# Designing a nanobody against a Tsukamurella DUF1876 domain-containing protein

Target sequence: MNDHLRMDLDPITTYRNLDGSVERWWSARTLTHRQVTIETTIKTLNNKAGDISAADVELLVTDQKSPRRIGIPIAVLDSVIAALTTARDDARAVISTDPGVE

Starting nanobody, numbered sequentially rather than by an antibody scheme: QVKLQESGGGLVQPGESLTLSCAVSVRVSNIEYNGWYRQAPGKQREMVASIFFSGSTYYLDSVKGRFTVSRDNTKNTVKLQMNSLKPEDTAIYYCNALPFPSGSDEEYWGQGTQVTVSS

Modelled complex:
Amino acid sequence: MNDHLRMDLDPITTYRNLDGSVERWWSARTLTHRQVTIETTIKTLNNKAGDISAADVELLVTDQKSPRRIGIPIAVLDSVIAALTTARDDARAVISTDPGVE
Amino acid sequence: QVKLQESGGGLVQPGESLTLSCAVSVRVSNIEYNGWYRQAPGKQREMVASIFFSGSTYYLDSVKGRFTVSRDNTKNTVKLQMNSLKPEDTAIYYCNALPFPSGSDEEYWGQGTQVTVSS
Repeated sequence: MNDHLRMDLDPITTYRNLDGSVERWWSARTLTHRQVTIETTIKTLNNKAGDISAADVELLVTDQKSPRRIGIPIAVLDSVIAALTTARDDARAVISTDPGVE
Repeated sequence: QVKLQESGGGLVQPGESLTLSCAVSVRVSNIEYNGWYRQAPGKQREMVASIFFSGSTYYLDSVKGRFTVSRDNTKNTVKLQMNSLKPEDTAIYYCNALPFPSGSDEEYWGQGTQVTVSS
């Protein structure tokens, strides 16, 4: 017997389109730093035959003006994470070379 | 398709409280994000409070500890409790909603309700 537990997820909400496709949102996490809030959700699309035809991690971002929503397909998520990691490291290097003002 | 109707504005004295309500024409469970915004004459609209479907909330620094945003699934409303009101809080208050809809990033807005705190 496997000692791993398989977790069944219930969707947060489901929307049934007129063409027979079904959109579902799963799981939500938020983080806030200063004036920026980011919520991440998982969005799936089932075609009318019932197969999952798309899956995204969606970001809902607000910076005190209006929210913006961006979907990142699961297929490219590892590449986006790598790009963000590189950007983080570059930003740290820029900050460390910026002399203070006295 | 989403209609929002604010209520609860009015004229109050400093230190008093008001509760704003935003009636939502769809189930609140279908809404990913709700925000309360305000605009004073001659100023840009600013976000005052927001609530995400996850239950996480955010507040403008000047209202933290005084204002509370919440969602009432039973009454299908979004509320803003405003305590310890100050003359600087005088503005038209708007609610908005961003639903979980198919392929749409449409943001919906209410008509606004006036809050006036006498000096």

All structures and binding outcomes here are computed, not measured.

## Step 1: Phe53Ile

Phe53, in the nanobody's CDR2, rests against target Ile12. What does a smaller, branched side chain do?

Result: The replacement is predicted to strengthen binding, and this design becomes the parent. Ile53 keeps the contact, while neighbouring Ser54 now reaches target Ala28. Less bulk may let the loop settle closer.

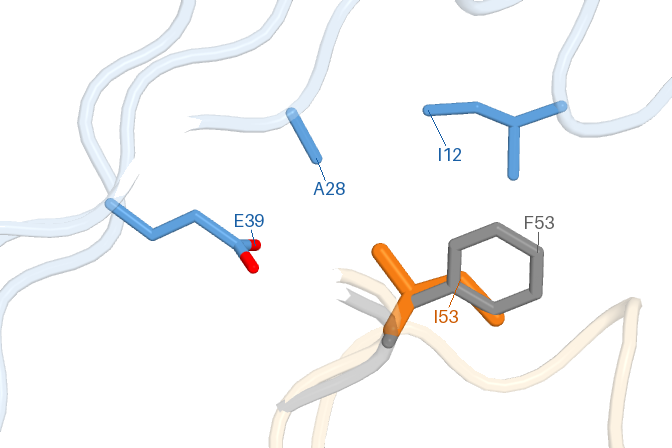
Phe53Ile with target Ile12, Ala28 and Glu39; close-ups show old side chains in gray, new ones in orange and target residues in blue. Here and below, any dashes link polar atoms that lie close in one sampled model; some don't hold up in repeat predictions, and the text doesn't count them.

## Step 2: Glu32Gln

In CDR1, Glu32 touches target Leu60 and forms a salt bridge with Arg69, but lies near the target's acidic Glu39 and Glu58. Does its charge matter?

Result: Predicted binding is essentially unchanged, so the parent stays. Gln32 hydrogen-bonds to target Glu39 and Arg69 and still touches Leu60. Relief from repulsion probably offsets the lost salt bridge.

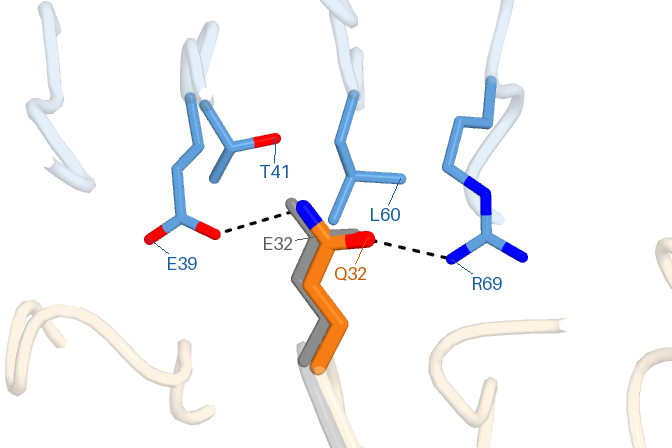
Glu32Gln with target Glu39, Thr41, Leu60 and Arg69.

## Step 3: Ile53Lys, Tyr58Ile, Pro101Val

Ile53 contacts target Ile12, Tyr58 grazes target Gln35 and Gln64, and CDR3's Pro101 brushes target Trp25. How does replacing all three fare?

Result: The variant is a poorer predicted binder and is dropped. Lys53 hydrogen-bonds to the target's Ile12 backbone and Ile58 meets target Thr37, but the nanobody's Asp105 loses its salt bridge to Arg69, and Ser54 leaves Ala28. Those losses may outweigh the gains.

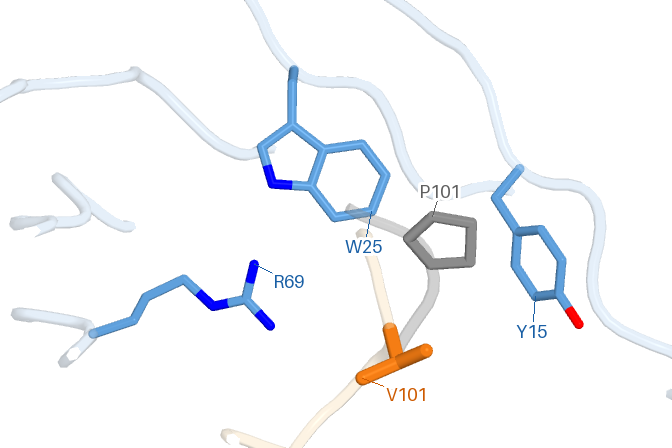
Pro101Val with target Tyr15, Trp25 and Arg69.

## Step 4: Leu98Gly

Leu98, in CDR3, lies against target Leu60, Pro67 and Arg69. What happens without its side chain?

Result: The variant is far less likely to bind, by the model, and the parent stays. No reliable complex emerges. Glycine removes hydrophobic packing and loosens the backbone, suggesting that leucine anchors this loop.

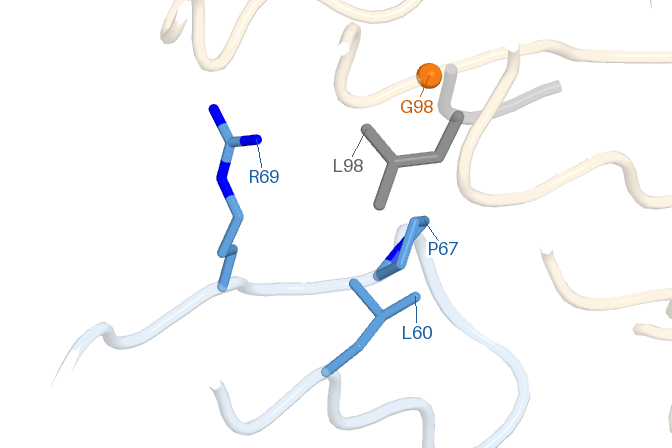
Leu98Gly with target Leu60, Pro67 and Arg69.

## Step 5: Tyr58Asp, Leu98Ala, Pro101Leu

Tyr58 and Pro101 touch the target lightly, while Leu98 covers its Leu60 patch. What do aspartate, alanine and leucine do in their places?

Result: The predicted effect is negative, and none is kept. Ala98 makes a backbone hydrogen bond to target Arg69 but loses leucine's packing, and the Asp105 salt bridge disappears. With Asp58 and Leu101 making only faint contact, the shortened residue 98 is the likeliest cause.

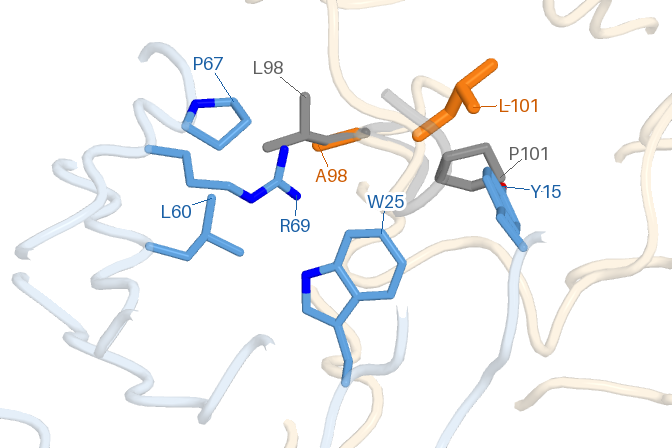
Pro101Leu and Leu98Ala with target Tyr15, Trp25, Leu60, Pro67 and Arg69.

## Step 6: Ser29Asn, Tyr58Lys, Phe100Trp

Ser29 skims target Ile12 and Thr13, Tyr58 skims Gln35 and Gln64, and CDR3's Phe100 nestles against Ile12, Thr13 and Trp25. How does this combination compare?

Result: It is inferior by the score and is discarded. Asn29 hydrogen-bonds to target Tyr15, and Lys58 to Gln35 and Thr37. However, Trp100 shifts toward target Glu23 and Lys43, and both it and Ile53 leave Ile12. The larger ring may fit poorly.

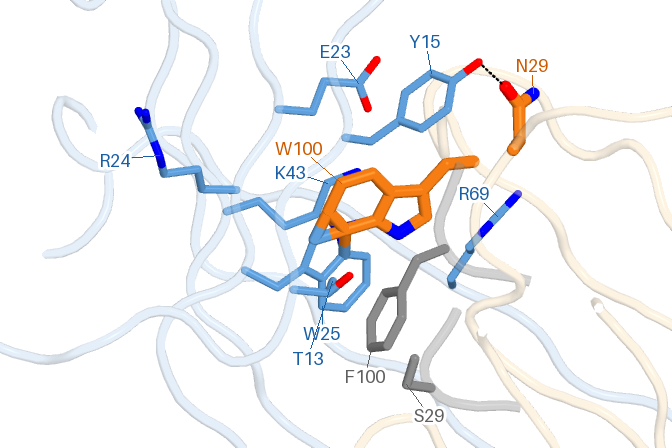
Phe100Trp and Ser29Asn with target Thr13, Tyr15, Trp25 and Lys43.

## Step 7: Phe100Tyr

Phe100 sits against target Ile12, Thr13 and Trp25. What does an added hydroxyl do?

Result: It is predicted to weaken binding, so phenylalanine stays. Tyr100 trades target Ile12 for Tyr15, and Ser56 loses its hydrogen bond to target Thr30. The hydroxyl probably displaces the ring from a spot suited to a nonpolar edge.

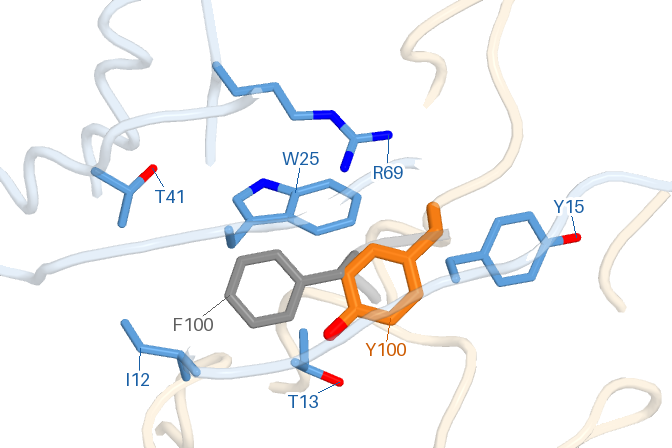
Phe100Tyr with target Ile12, Thr13, Tyr15 and Trp25.

## Step 8: Ser56Gln, Leu98Gln, Phe100Tyr

Ser56 hydrogen-bonds to target Thr30, while Leu98 and Phe100 cover the target's Leu60 and Trp25 patches. What follows from replacing them together?

Result: This is a much poorer predicted binder, with no dependable binding arrangement, and is dropped. Making both hydrophobic contacts more polar is a plausible cause, though each replacement's share is unknown.

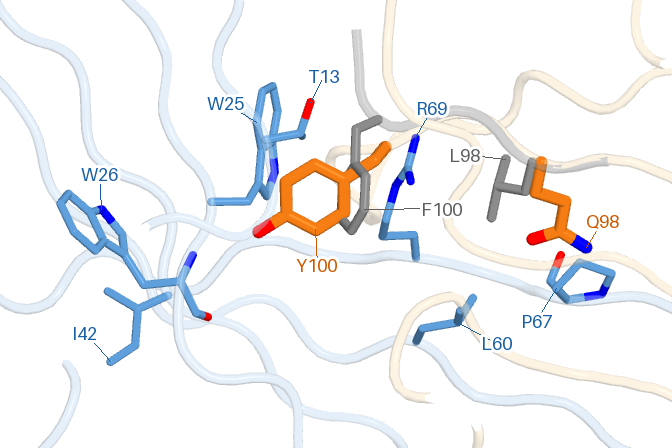
Phe100Tyr and Leu98Gln, laid onto the parent's pose, with target Trp25, Leu60, Pro67 and Arg69.

## Step 9: Ser29His, Asn30Glu, Pro101Asn

Asn30 hydrogen-bonds to target Thr13; Ser29 and Pro101 brush target Ile12 and Trp25, respectively. How much do these positions matter?

Result: The score is about level, and the parent remains. All three new residues make only glancing contact, so the hydrogen bond to Thr13 appears dispensable.

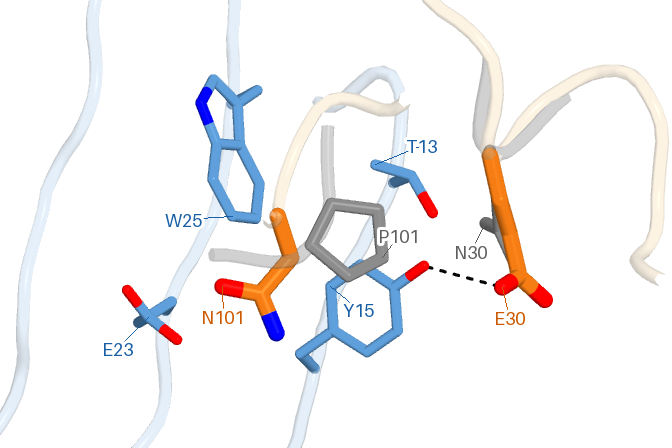
Pro101Asn and Asn30Glu with target Thr13, Tyr15, Glu23 and Trp25.

## Step 10: Ser29Asp, Phe52Tyr, Ile53Leu

CDR2's Phe52 lies across target Thr37, Glu39, Leu60 and Thr62, while Ile53 and, faintly, Ser29 meet target Ile12. What do these replacements achieve?

Result: By the model, the variant is less likely to bind, and it is set aside. Tyr52 adds a hydrogen bond to target Thr62, and Leu53 reaches target Trp25. Phe100 loses target Ile12, which may matter, but the contacts give no clear explanation.

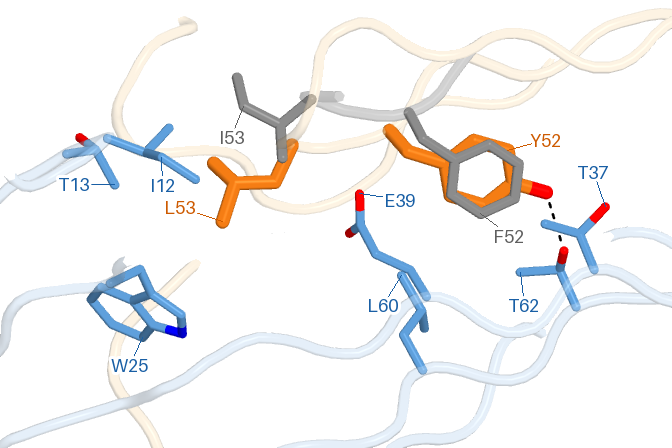
Phe52Tyr and Ile53Leu with target Ile12, Trp25, Glu39 and Thr62.

## Step 11: Asn30Ser, Glu32Gln, Tyr33Trp

Asn30 bonds to target Thr13, Glu32 pairs with Arg69, and Tyr33 leans on Pro67. How does this remodelled CDR1 fare?

Result: It is superior by the score and becomes the parent. Trp33 spans target Leu60, Thr62 and Pro67, Gln32 hydrogen-bonds to Glu39 and Arg69, and Ser30 scarcely meets Thr13. Since Glu32Gln alone was neutral, tryptophan's broader packing is the likeliest contributor, though it is not tested alone.

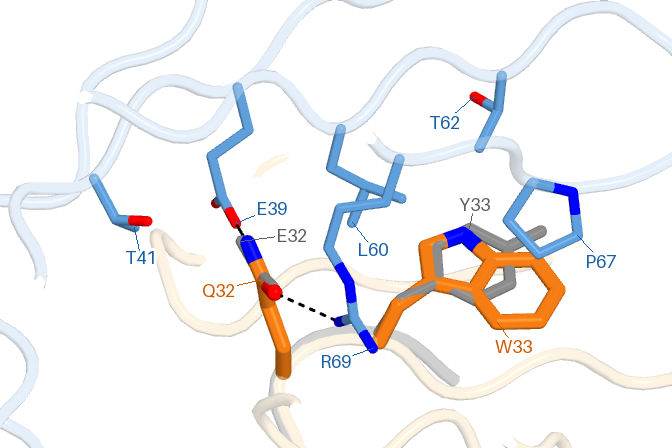
Glu32Gln and Tyr33Trp with target Glu39, Leu60, Thr62, Pro67 and Arg69.

## Step 12: Ser56Gly, Gly103Arg, Glu107Gln

Ser56 bonds to target Thr30, Gly103 has no lasting contact, and Glu107 touches target Pro67. What changes when all three are replaced?

Result: Predicted binding hardly moves, and the parent is retained. Gly56 loses the hydrogen bond, Arg103 skims the target near Asn17, and Gln107 still meets Pro67, a contact that apparently needs no charge.

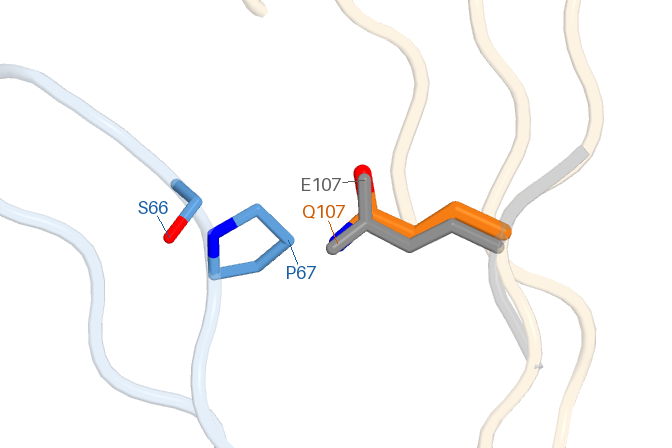
Glu107Gln with target Ser66 and Pro67.

## Step 13: Ser30Ala, Tyr58Trp, Leu98Asn

Ser30 grazes target Thr13, Tyr58 rests on Gln64, and Leu98 covers Leu60, Pro67 and Arg69. What is the combined effect?

Result: The predicted effect is strongly negative, and the parent stays. The model finds no convincing complex. As this also happened with Leu98Gly alone, putting polar asparagine on that hydrophobic patch is the leading suspect.

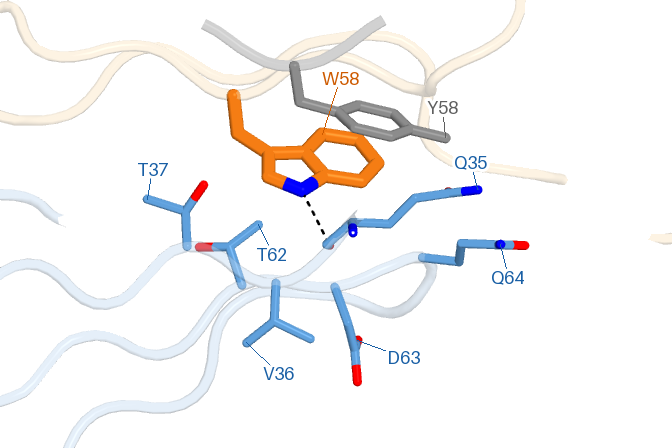
Tyr58Trp with target Gln35, Thr37 and Gln64.

## Step 14: Gln32Trp, Pro101Thr, Gly103Arg

Gln32 bonds to target Glu39 and Arg69, Pro101 now contacts target Trp25, Lys43, Glu58 and Arg69, and Gly103 has no steady partner. How do these larger or more polar residues compare?

Result: The design is a better predicted binder and becomes the parent. Trp32 keeps a hydrogen bond to target Glu39 while covering Thr41, Glu58, Leu59, Leu60 and Arg69. Thr101 meets target Tyr15 and Trp25, and Arg103 sits near the target's like-charged Lys43. The indole's mix of broad surface and hydrogen-bond donor may explain the gain, but no variant isolates it.

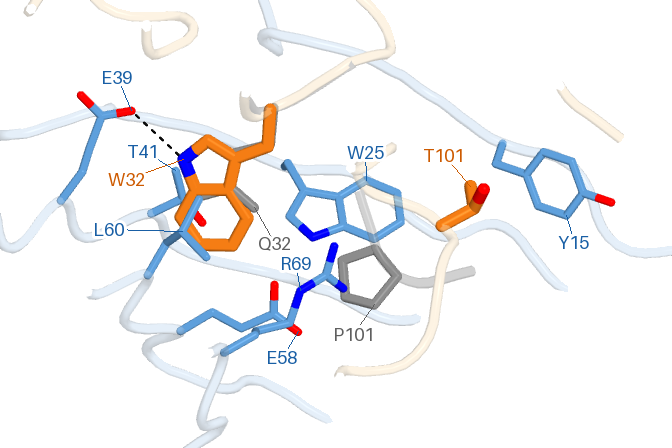
Gln32Trp and Pro101Thr with target Tyr15, Trp25, Glu39, Thr41 and Leu60.

## Step 15: Ser30Tyr, Leu98Phe, Phe100Leu

Ser30 brushes target Thr13, Leu98 touches Leu60 and Pro67, and Phe100 contacts Ile12, Thr13 and Trp25. What if leucine and phenylalanine swap places while residue 30 grows?

Result: These replacements are predicted to weaken binding and are dropped. Tyr30 reaches target Tyr15 and Phe98 keeps leucine's partners, but Leu100 loses Ile12 and Thr13. Hydrophobicity alone seems insufficient at position 100.

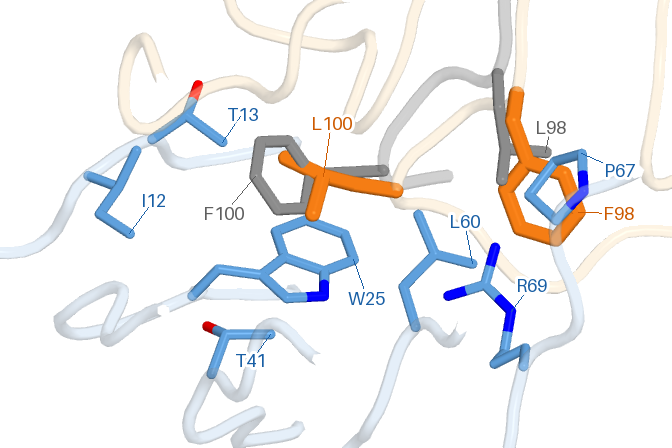
Phe100Leu and Leu98Phe with target Ile12, Thr13, Trp25, Leu60 and Pro67.

## Step 16: Tyr58Ser

Tyr58 rests on target Gln64. Does its ring matter?

Result: The variant is about as likely to bind, by the model, so the parent stands. Ser58 hydrogen-bonds to Gln64 instead, suggesting that either kind of contact serves here.

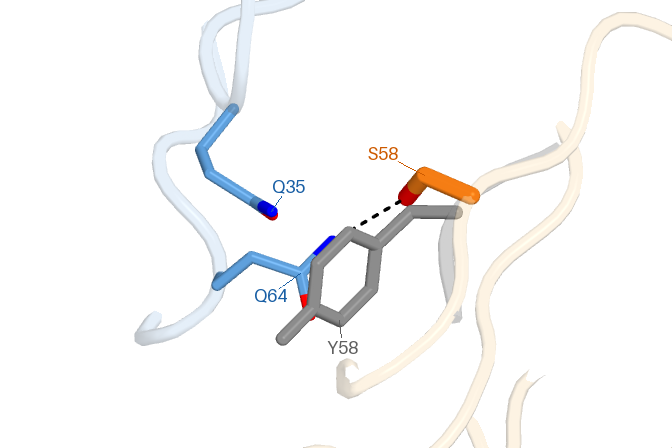
Tyr58Ser with target Gln35 and Gln64.

## Step 17: Phe52Ile, Phe100Met, Thr101Phe

Phe52 spans target Thr37, Glu39, Leu60 and Thr62, Phe100 lies by target Ile12 and Trp25, and Thr101 meets Tyr15 and Trp25. What does redistributing the rings do?

Result: The variant is far inferior by the score and is discarded. Ile52 loses target Thr37 and Thr62, Met100 loses Ile12, and Leu98 slips off Leu60. Phe101 finds no new partners, so probably cannot compensate.

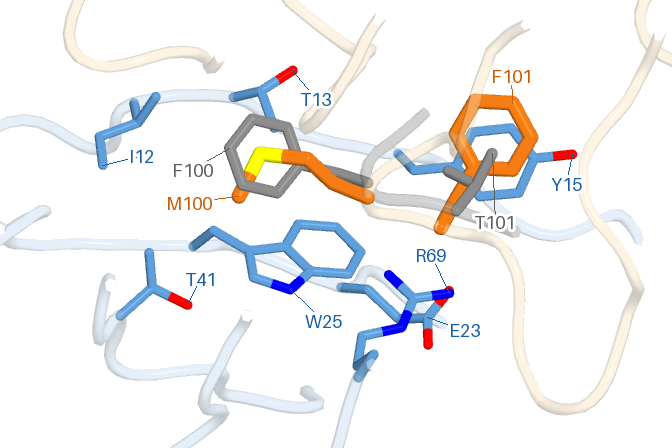
Phe100Met and Thr101Phe with target Ile12, Thr13, Tyr15 and Trp25.

## Step 18: Tyr58Trp, Tyr59Glu, Ser102Asn

Tyr58 touches target Gln64, Tyr59 has no regular partner, and Ser102 makes a backbone hydrogen bond with target Arg69. How sensitive are these sites?

Result: The predicted effect is neutral, leaving the parent in place. Trp58 keeps Gln64, Glu59 stays clear of the target, and Asn102 only grazes Arg69. Tolerance of Trp58 supports blaming Leu98Asn in step 13.

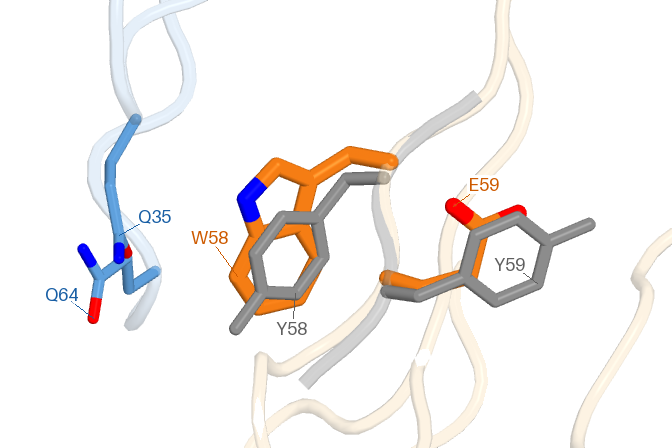
Tyr58Trp and Tyr59Glu with target Gln35 and Gln64.

## Step 19: Trp32Arg, Pro99Thr, Arg103Tyr

Trp32 lies among target Glu39, Glu58, Leu60 and Arg69, Pro99 makes a backbone hydrogen bond with Arg69, and Arg103 is near target Lys43. What does relocating the positive charge and replacing proline do?

Result: The changes are predicted to weaken binding greatly and are not kept. Arg32 forms salt bridges with target Glu39 and Glu58 but approaches the positive Arg69. Thr99 keeps its bond, and Tyr103 has no steady contact. Repulsion, loss of the indole and a looser CDR3 could all contribute.

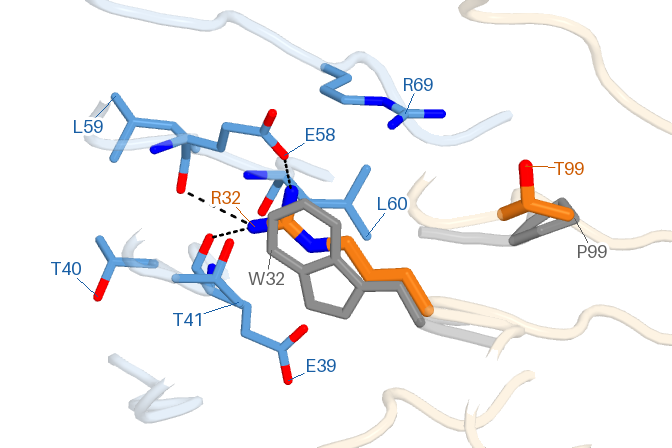
Trp32Arg and Pro99Thr with target Glu39, Glu58, Leu60 and Arg69.

## The resulting design

The best design comes from step 14 and carries Asn30Ser, Glu32Trp, Tyr33Trp, Phe53Ile, Pro101Thr and Gly103Arg. It is a far better predicted binder than the start, although confidence in its interface is only moderate.

Final sequence: QVKLQESGGGLVQPGESLTLSCAVSVRVSSIWWNGWYRQAPGKQREMVASIFISGSTYYLDSVKGRFTVSRDNTKNTVKLQMNSLKPEDTAIYYCNALPFTSRSDEEYWGQGTQVTVSS

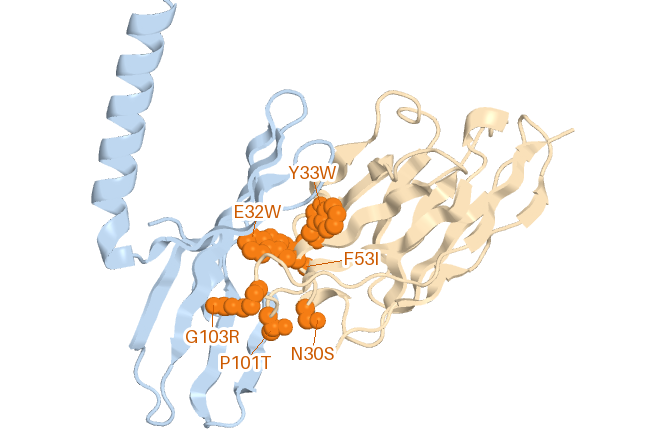
The final complex, with the target pale blue, the nanobody pale orange and side chains that differ from the start as orange spheres.

## What this target wants

The predictions favor broad, uncharged side chains around target Leu60: tryptophans at nanobody positions 32 and 33, phenylalanine at 52 and leucine at 98. The evidence for both tryptophans and Phe52 comes from combined replacements. Around target Ile12 and Trp25, they favor phenylalanine at 100 and isoleucine at 53. The nanobody's CDR3 also makes backbone hydrogen bonds with target Arg69.

Nanobody positions 29, 30, 56 and 58 appear more forgiving. The modelled results argue against small or polar residues at 98, departures from phenylalanine at 100, and trading packing for extra hydrogen bonds or salt bridges, especially at 32, where the target presents both charges.